Fitting an Antibody to a WYL Domain-Containing Protein

The site on this WYL domain-containing protein from Sphingomonas posed a problem of mixed chemistry. Leucines and valines, which favor nonpolar partners, lay beside loops whose charges and backbone groups need either water or hydrogen bonds. An antibody Fv had to accommodate both. Every structure and binding outcome described here came from computation, and none from experiment.

Target sequence: MQRICLSVRYNNMDMILAPHMLWTKHGDLHVDAVTVERAGSPPKIFKVGTFKLLGLGNVALTSRTFDPQPEFDPNDPKYAEAPVASVQR

Starting Fv: VH: EVQLVQSGAEVKKPGESLKISCQAFGYTFTLHLIEWIRQMPGQGLEWIGLIAPVFDAANYNENFKGQATLSADKSSSTAYLQWSSLKASDTAMYFCARQGTEFNYISALDYWGQGTMVTVSS VL: DVVMTQTPLSLPVTPGEPASISCTSGQSLLDSDGNTFLHWYLQKPGQSPKLLIYKVSNRASGVPDRFSGSGSGTDFTLKISRVEAEDVGVYFCSQHSPFPYTFGQGTKLEIK

The predicted pose of the binder on its target:
Amino acid sequence: MQRICLSVRYNNMDMILAPHMLWTKHGDLHVDAVTVERAGSPPKIFKVGTFKLLGLGNVALTSRTFDPQPEFDPNDPKYAEAPVASVQR
Amino acid sequence: EVQLVQSGAEVKKPGESLKISCQAFGYTFTLHLIEWIRQMPGQGLEWIGLIAPVFDAANYNENFKGQATLSADKSSSTAYLQWSSLKASDTAMYFCARQGTEFNYISALDYWGQGTMVTVSS
Amino acid sequence: DVVMTQTPLSLPVTPGEPASISCTSGQSLLDSDGNTFLHWYLQKPGQSPKLLIYKVSNRASGVPDRFSGSGSGTDFTLKISRVEAEDVGVYFCSQHSPFPYTFGQGTKLEIK
Repeated sequence: MQRICLSVRYNNMDMILAPHMLWTKHGDLHVDAVTVERAGSPPKIFKVGTFKLLGLGNVALTSRTFDPQPEFDPNDPKYAEAPVASVQR
Repeated sequence: EVQLVQSGAEVKKPGESLKISCQAFGYTFTLHLIEWIRQMPGQGLEWIGLIAPVFDAANYNENFKGQATLSADKSSSTAYLQWSSLKASDTAMYFCARQGTEFNYISALDYWGQGTMVTVSS
Repeated sequence: DVVMTQTPLSLPVTPGEPASISCTSGQSLLDSDGNTFLHWYLQKPGQSPKLLIYKVSNRASGVPDRFSGSGSGTDFTLKISRVEAEDVGVYFCSQHSPFPYTFGQGTKLEIK
């Protein structure tokens, strides 16, 4: 996956996400991503969260790039069964 | 009505390239994986890999890395399989299939394309 | 790669009689979440495969109740309580976790 942020609608908010891993969890697609904006404002802490793909609305690529979180590990055992794609390093 | 419609049968010579299309109808294309499977004559099913249309990102069976290329065009809801430098042993029926979600037969391939027969002969 | 082994490979059946197909995996298919993504497909003559049973024992929509799936770990079974002429085709088991996805060799069911 390229280092390009997504714009999404989640929990009735517009968010900008930095996607790090697309994987199946419990047989369903999930994206592990850093929230870079929530309702137009950055969060206090940038960390990788897990989002169901089905729960994301209005998914679109943006022109905004990002650097992957240094602590993100694509080899984390949580991804071992079905890692679809990870962010380019 | 969910449907996957593949491009028509092809007759190729060894060394030629291949591009098969798989157009999706009746569902949100970016919410499902598309998987590619081939069936050589008189043989079973072999997983080629999958494409995640949301990111145009693929995961391959190691046996087909460097030969197969998977891609997706979100604007046309179409997935593609490309194959470089075909061999006679690549003669097969090629299928695309949709992977289900928690709402649609989770993990399973719930809808399949009609198949594209590819014949590679001199 | 997880090897999936089906027996028998050829299954001639008299109409109205039961049929049973075995699928054995080279390793346990019980995942870390307690799920088993073992599925069965039927490919009728001249057609694409169609989903028959998902997650070991769940019938897909429109699949008659004469079809049932069972098993756990490495040993799985598809049963047809009374075979009908429309049941002819090749039956495949498959596993969908971990990658690469793998299929059994197929069992060809025929009416004799």

Antibody residues carry the prefix H: or L: for the heavy or light chain, numbered sequentially along each, and target residues have no prefix. Each round altered the template, meaning the best design up to that point.

Round 1 put tyrosine in place of H:Asn59, histidine in place of H:Gln99 and leucine in place of H:Thr101. The asparagine had hydrogen-bonded to the backbone of Pro83 and Val84, the glutamine had grazed Thr24 and Gly27, and the threonine had rested on Leu54. Computed binding went down sharply, and the starting design remained the template. No reliable binding arrangement emerged, so contacts could not explain the loss.

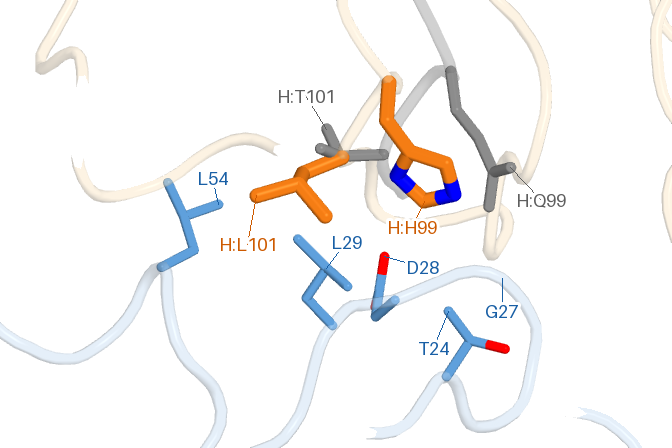
Leucine at H:101 and histidine at H:99 near Thr24, Gly27, Asp28 and Leu54, with old side chains gray, new ones orange and target residues blue. Dashes in these pictures mark polar contacts in a single prediction; the discussion ignores those that don't recur across predictions.

Round 2 tried leucine in place of H:Val54, a CDR-H2 residue that lay against Leu53. The modelled interaction got stronger, and this variant became the template. The leucine brushed Leu6, Leu53, Val59 and Leu61, so its extra reach probably suited this broad nonpolar patch. Shifts elsewhere may also have mattered: L:Ser32 gained a hydrogen bond to Glu81, while H:Asn59 lost its bond to Val84.

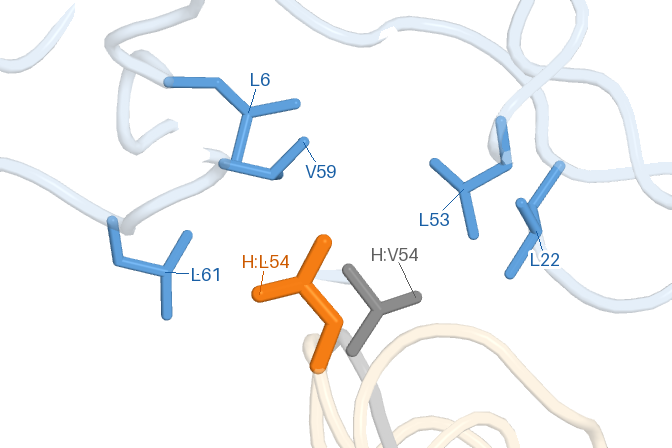
Leucine at H:54 among Leu6, Leu53, Val59 and Leu61.

Round 3 combined isoleucine in place of H:Leu33, which contacted Leu29 and Val84, with arginine in place of L:Phe37, which covered His26 and Gly27. By the model, the variant was far less likely to bind, and it was dropped. It could not be placed on the target with confidence. Either altered branching or a charge replacing an aromatic ring could have spoiled the fit.

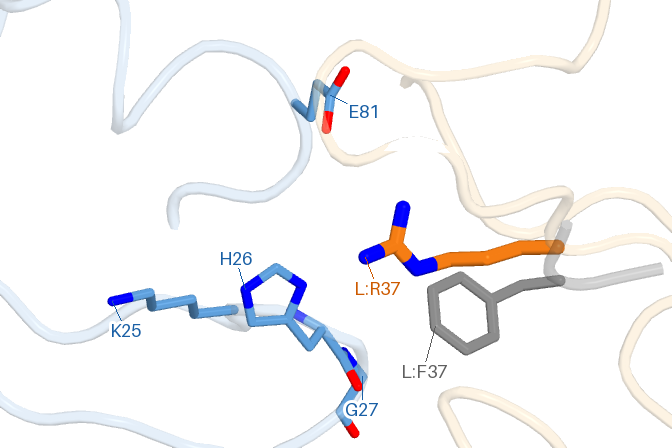
Arginine at L:37 beside Lys25, His26, Gly27 and Glu81.

Round 4 introduced glycine in place of H:Leu33, isoleucine in place of H:Gln99 and leucine in place of L:Ser97. H:Leu33 had leaned on Leu29 and Val84, whereas the glutamine only skimmed Thr24 and Gly27, and the serine Glu81. The combination was computed to be highly unfavorable and was discarded. H:Ile99 met Gly27 and L:Leu97 met Glu81, but the glycine scarcely reached Leu29. Removing a nonpolar CDR-H1 side chain plausibly outweighed those gains.

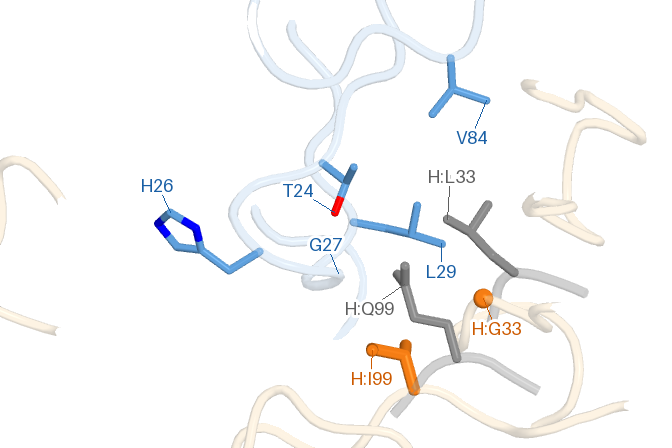
Glycine at H:33 and isoleucine at H:99, with Gly27, Leu29 and Val84.

Round 5 tested lysine in place of H:Ala58, at the edge of Val84, and glutamine in place of H:Ile106, which sat on Gly27. The modelled interaction got weaker, so the template stood. The lysine remained peripheral, the glutamine only grazed His26 and Gly27, and L:Asp33 lost its hydrogen bond to His26. A flexible polar side chain may have covered this loop less well than isoleucine.

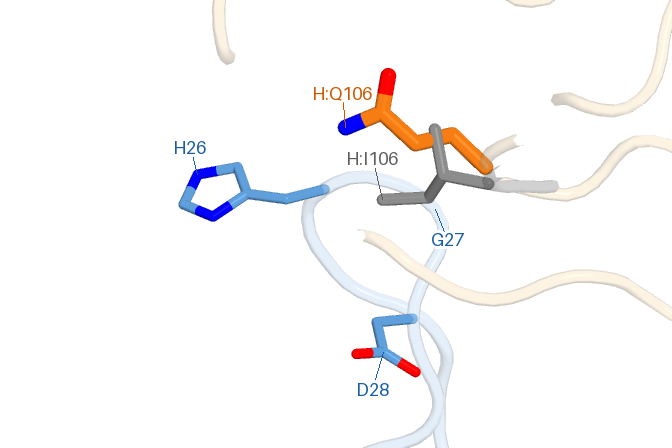
Glutamine at H:106 near His26, Gly27 and Asp28.

Round 6 made a single substitution in CDR-H3, histidine in place of H:Thr101, which touched Leu54. Computed binding went down, and threonine stayed. The histidine kept that contact and added a hydrogen bond to Asp28, but H:Leu31 lost its hold on Leu54. The ring may have disturbed neighboring packing, and a new hydrogen bond need not repay the cost of displacing water.

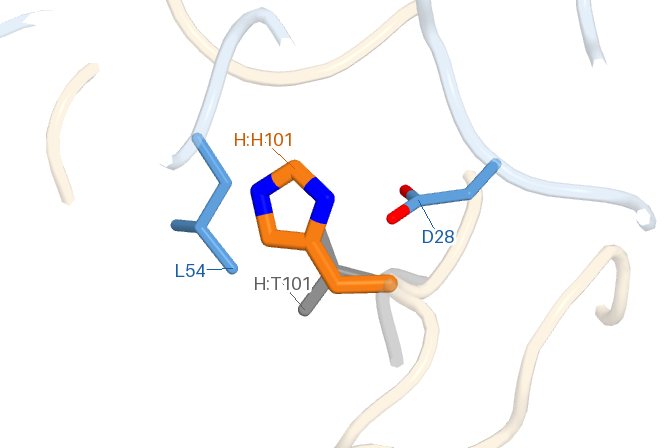
Histidine at H:101 with Asp28 and Leu54.

Round 7 paired isoleucine in place of H:Gln99, lightly touching Thr24 and Gly27, with leucine in place of L:Phe99. That CDR-L3 phenylalanine lay over Ala82 and Pro83 and shared a backbone hydrogen bond with Glu81. The pair was computed to be unfavorable and was set aside. The isoleucine found no steady contact, while the leucine lost the hydrogen bond and most of the packing. The ring had probably helped seat its own backbone against the target.

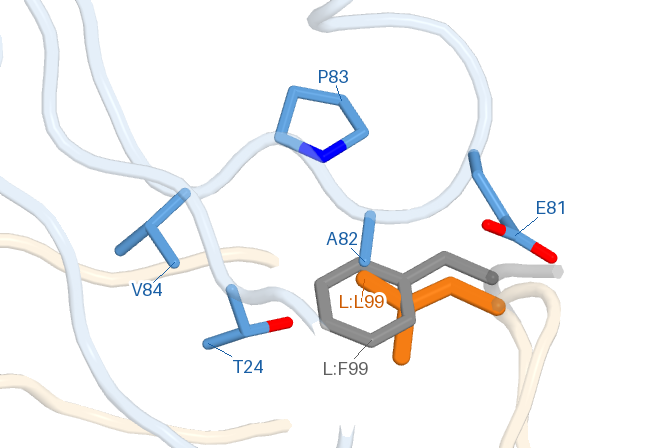
Leucine at L:99 beside Glu81, Ala82 and Pro83.

Round 8 used histidine in place of H:Phe55, which nestled among Met1, Leu6, Pro19 and Leu22, and tryptophan in place of L:Phe99, the partner of Glu81, Ala82 and Pro83. The modelled interaction got much weaker, and neither was kept. With no dependable structure for the complex, the cause remained uncertain. Histidine may have been too polar for its pocket, or tryptophan too large.

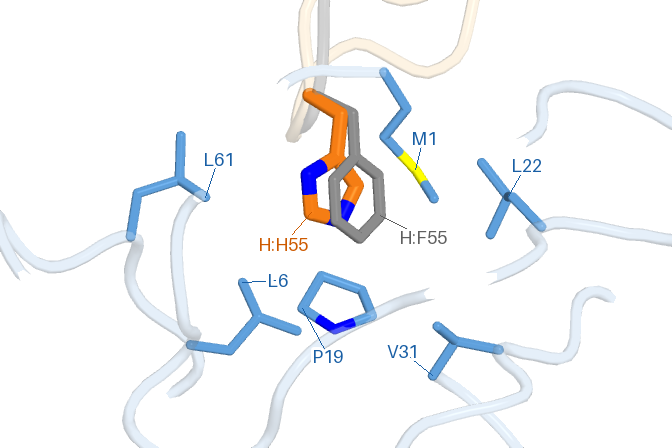
Histidine at H:55, overlaid on the earlier design's pose, near Met1, Leu6, Pro19 and Leu22.

Round 9 put arginine in place of H:Leu31, tyrosine in place of L:Asp31 and isoleucine in place of L:Ser32. The leucine had contacted Leu53 and Leu54, the aspartate had sat near the like-charged Glu81, and the serine had hydrogen-bonded to that glutamate. Computed binding fell steeply, leaving the template unchanged. The arginine touched Leu54 and bonded to its backbone and that of Leu56, and the tyrosine met His26 and bonded to Glu81, but the isoleucine made no lasting contact. Losing the serine's bonds and bringing charge onto a leucine patch may have cost more than these additions supplied.

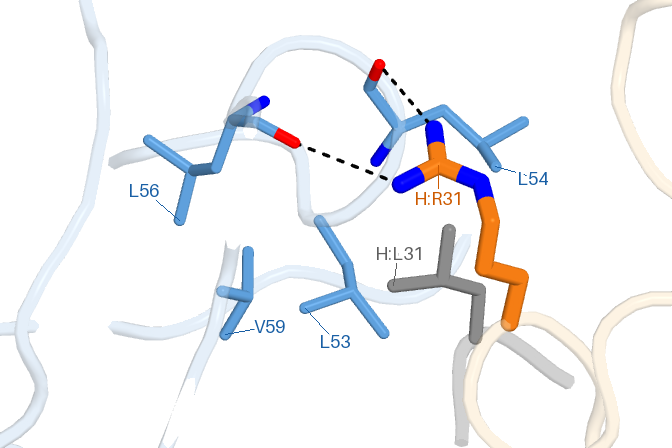
Arginine at H:31 with Leu53, Leu54, Leu56 and Val59.

Round 10 brought aspartate in place of H:Phe103, glutamate in place of H:Asp110 and leucine in place of L:Ser97. The phenylalanine had rested on Leu54, H:Asp110 had no steady partner on the target, and the serine had just reached Glu81. The variant was more likely to bind, by the model, and all three substitutions entered the template. Neither new acid held a target contact, but L:Leu97 pressed against Glu81. Meanwhile H:His32 took up contact with Leu54, and L:Asp31 hydrogen-bonded to His26. Leucine covering the glutamate's methylene groups was a plausible contributor, although its effect was not isolated.

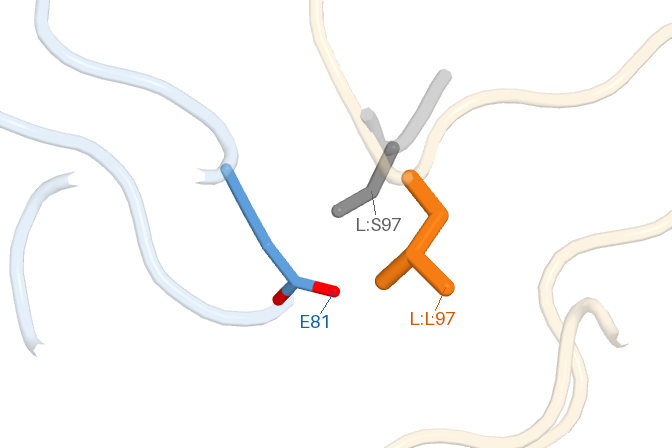
Leucine at L:97 beside Glu81.

Round 11 joined isoleucine in place of H:Gln99, now only grazing Gly27, with leucine in place of L:His96, which had no steady target contact. Computed binding went up, and both were carried forward. H:Ile99 fitted against His26 and Gly27, the backbone of L:Leu96 hydrogen-bonded to His26, and H:Leu33 and L:Phe99 both reached Thr24. The same isoleucine had accompanied losses in rounds 4 and 7. It may have needed these light-chain leucines, or the other substitutions in those rounds may have masked a benefit.

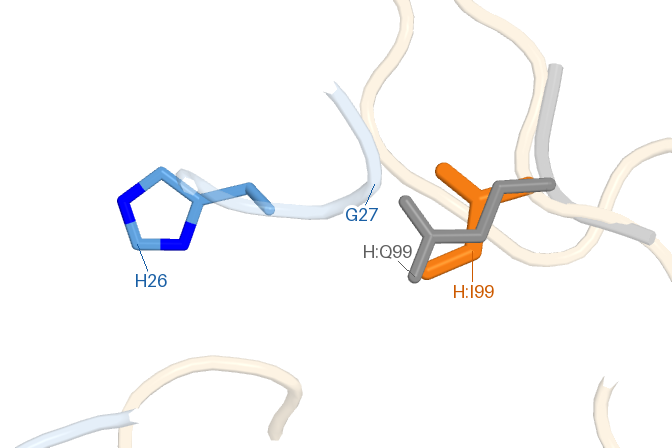
Isoleucine at H:99 with His26 and Gly27.

Round 12 tried serine in place of L:Asp31, which bonded to His26, and proline in place of L:Phe99, which covered Thr24, Ala82 and Pro83 and bonded to the Glu81 backbone. The pair was computed to be strongly unfavorable and was rejected. The serine found a hydrogen bond to Glu81, but the proline merely brushed that residue. Proline has neither an aromatic ring nor a backbone amide hydrogen, which probably explained the vanished packing and backbone bond.

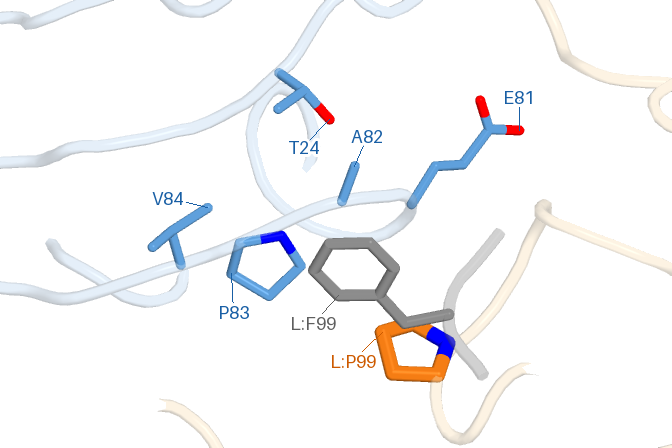
Proline at L:99 near Thr24, Glu81, Ala82 and Pro83.

Round 13 set tyrosine in place of both H:Thr101, now lying on Gly27 and Asp28, and H:Ser107, which skimmed His26. Computed binding stayed about level, and the template was retained. H:Tyr101 kept the same partners, and H:Tyr107 made fuller contact with His26. Extra bulk along this loop apparently offered no net advantage.

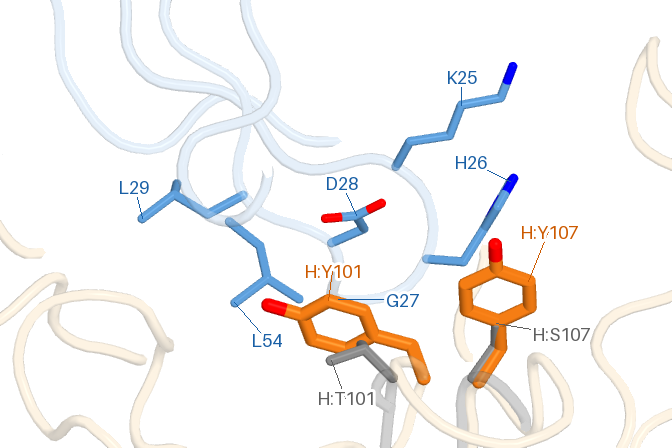
Tyrosines at H:101 and H:107 around His26, Gly27 and Asp28.

Round 14 introduced isoleucine in place of H:Leu50, alanine in place of H:Leu54 and serine in place of H:Thr101. H:Leu50 had contacted Val84, H:Leu54 had brushed Leu6, Leu53, Val59 and Leu61, and the threonine had met Gly27 and Asp28. The model made this variant much less likely to bind, and it was dropped. The isoleucine lost Val84, the alanine grazed only Leu61, and the serine hardly reached Asp28 and Leu54. Individually conservative substitutions seemed to have loosened the fit in several places at once.

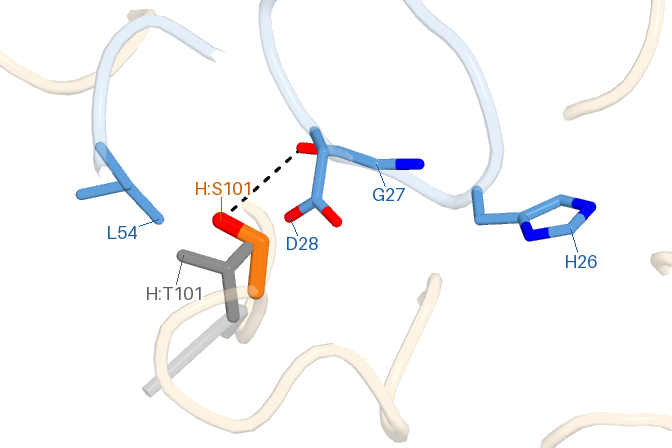
Serine at H:101 near Gly27, Asp28 and Leu54.

Round 15 tested tyrosine in place of H:Ala57 and glycine in place of H:Asn59. The alanine had lightly touched Leu22, Val84 and Ala85, while the asparagine bonded to the Pro83 backbone and lay against Val84. The modelled interaction became far weaker, so both were left out. The tyrosine contacted Val84 and Ala85 and bonded to the Val84 backbone, but the glycine held nothing, and contacts with Thr24 and His26 were lost elsewhere. The asparagine may have helped align the interface, consistent with round 1, though it was never changed alone.

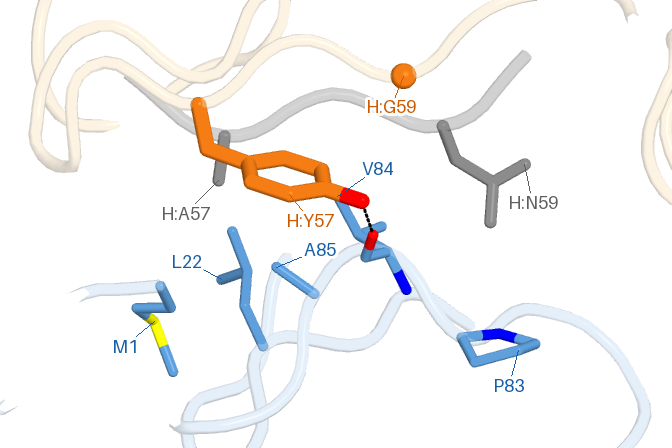
Tyrosine at H:57 and glycine at H:59, with Pro83, Val84 and Ala85.

Round 16 put leucine in place of both H:Phe55, seated among Met1, Leu6, Pro19 and Leu22, and L:Tyr101, which grazed Thr24, His26 and Gly27. Computed binding went down markedly, and the template stood. H:Leu55 no longer reached Leu6, L:Leu101 had no steady contact, and L:Asp33 lost a salt bridge to Lys25. Leucine may have underfilled the pocket, and the tyrosine may have supported neighboring contacts.

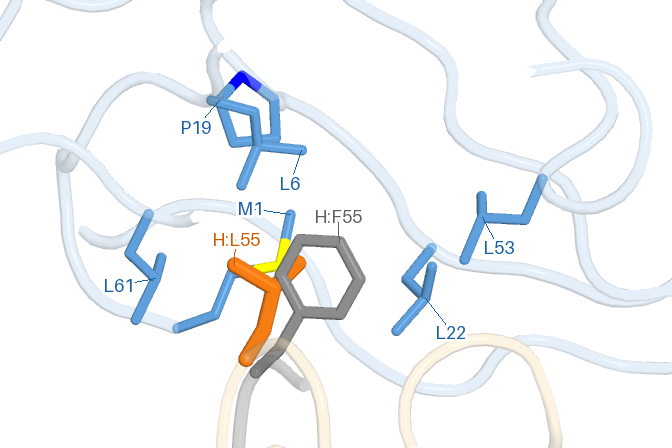
Leucine at H:55 among Met1, Leu6, Pro19 and Leu22.

The best design was therefore the template from round 11, far more likely to bind than the starting Fv by the model, with a confidently predicted interface. It carried H:Leu54, H:Ile99, H:Asp103, H:Glu110, L:Leu96 and L:Leu97.

Final Fv: VH: EVQLVQSGAEVKKPGESLKISCQAFGYTFTLHLIEWIRQMPGQGLEWIGLIAPLFDAANYNENFKGQATLSADKSSSTAYLQWSSLKASDTAMYFCARIGTEDNYISALEYWGQGTMVTVSS VL: DVVMTQTPLSLPVTPGEPASISCTSGQSLLDSDGNTFLHWYLQKPGQSPKLLIYKVSNRASGVPDRFSGSGSGTDFTLKISRVEAEDVGVYFCSQLLPFPYTFGQGTKLEIK

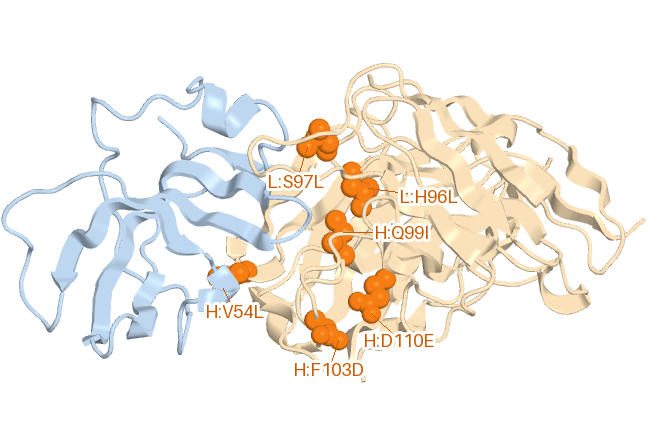
The final complex, with the target pale blue, the antibody pale orange and side chains that differ from the start as orange spheres.

The predictions favored well-fitted nonpolar side chains over the target's hydrophobic surface. These were H:Phe55 among Met1, Leu6, Pro19 and Leu22, H:Leu31 on Leu53, Leu54 and Val59, H:Leu33 on Thr24 and Leu29, and H:Leu50 on Val84. Leucine at H:54 was the only gain traced to a single substitution.

At the loops, the predictions favored packing combined with polar bonds. H:Ile99, L:Phe37 and L:Leu97 surrounded His26, which hydrogen-bonded to L:Asp31 and the L:Leu96 backbone, while L:Asp33 paired with Lys25. L:Phe99 and H:Asn59 held the stretch from Glu81 to Val84 through packing and bonds to its backbone. The predictions disfavored variants that shortened the nonpolar anchors, made them polar or charged, or gave up those backbone bonds, even when new contacts formed elsewhere.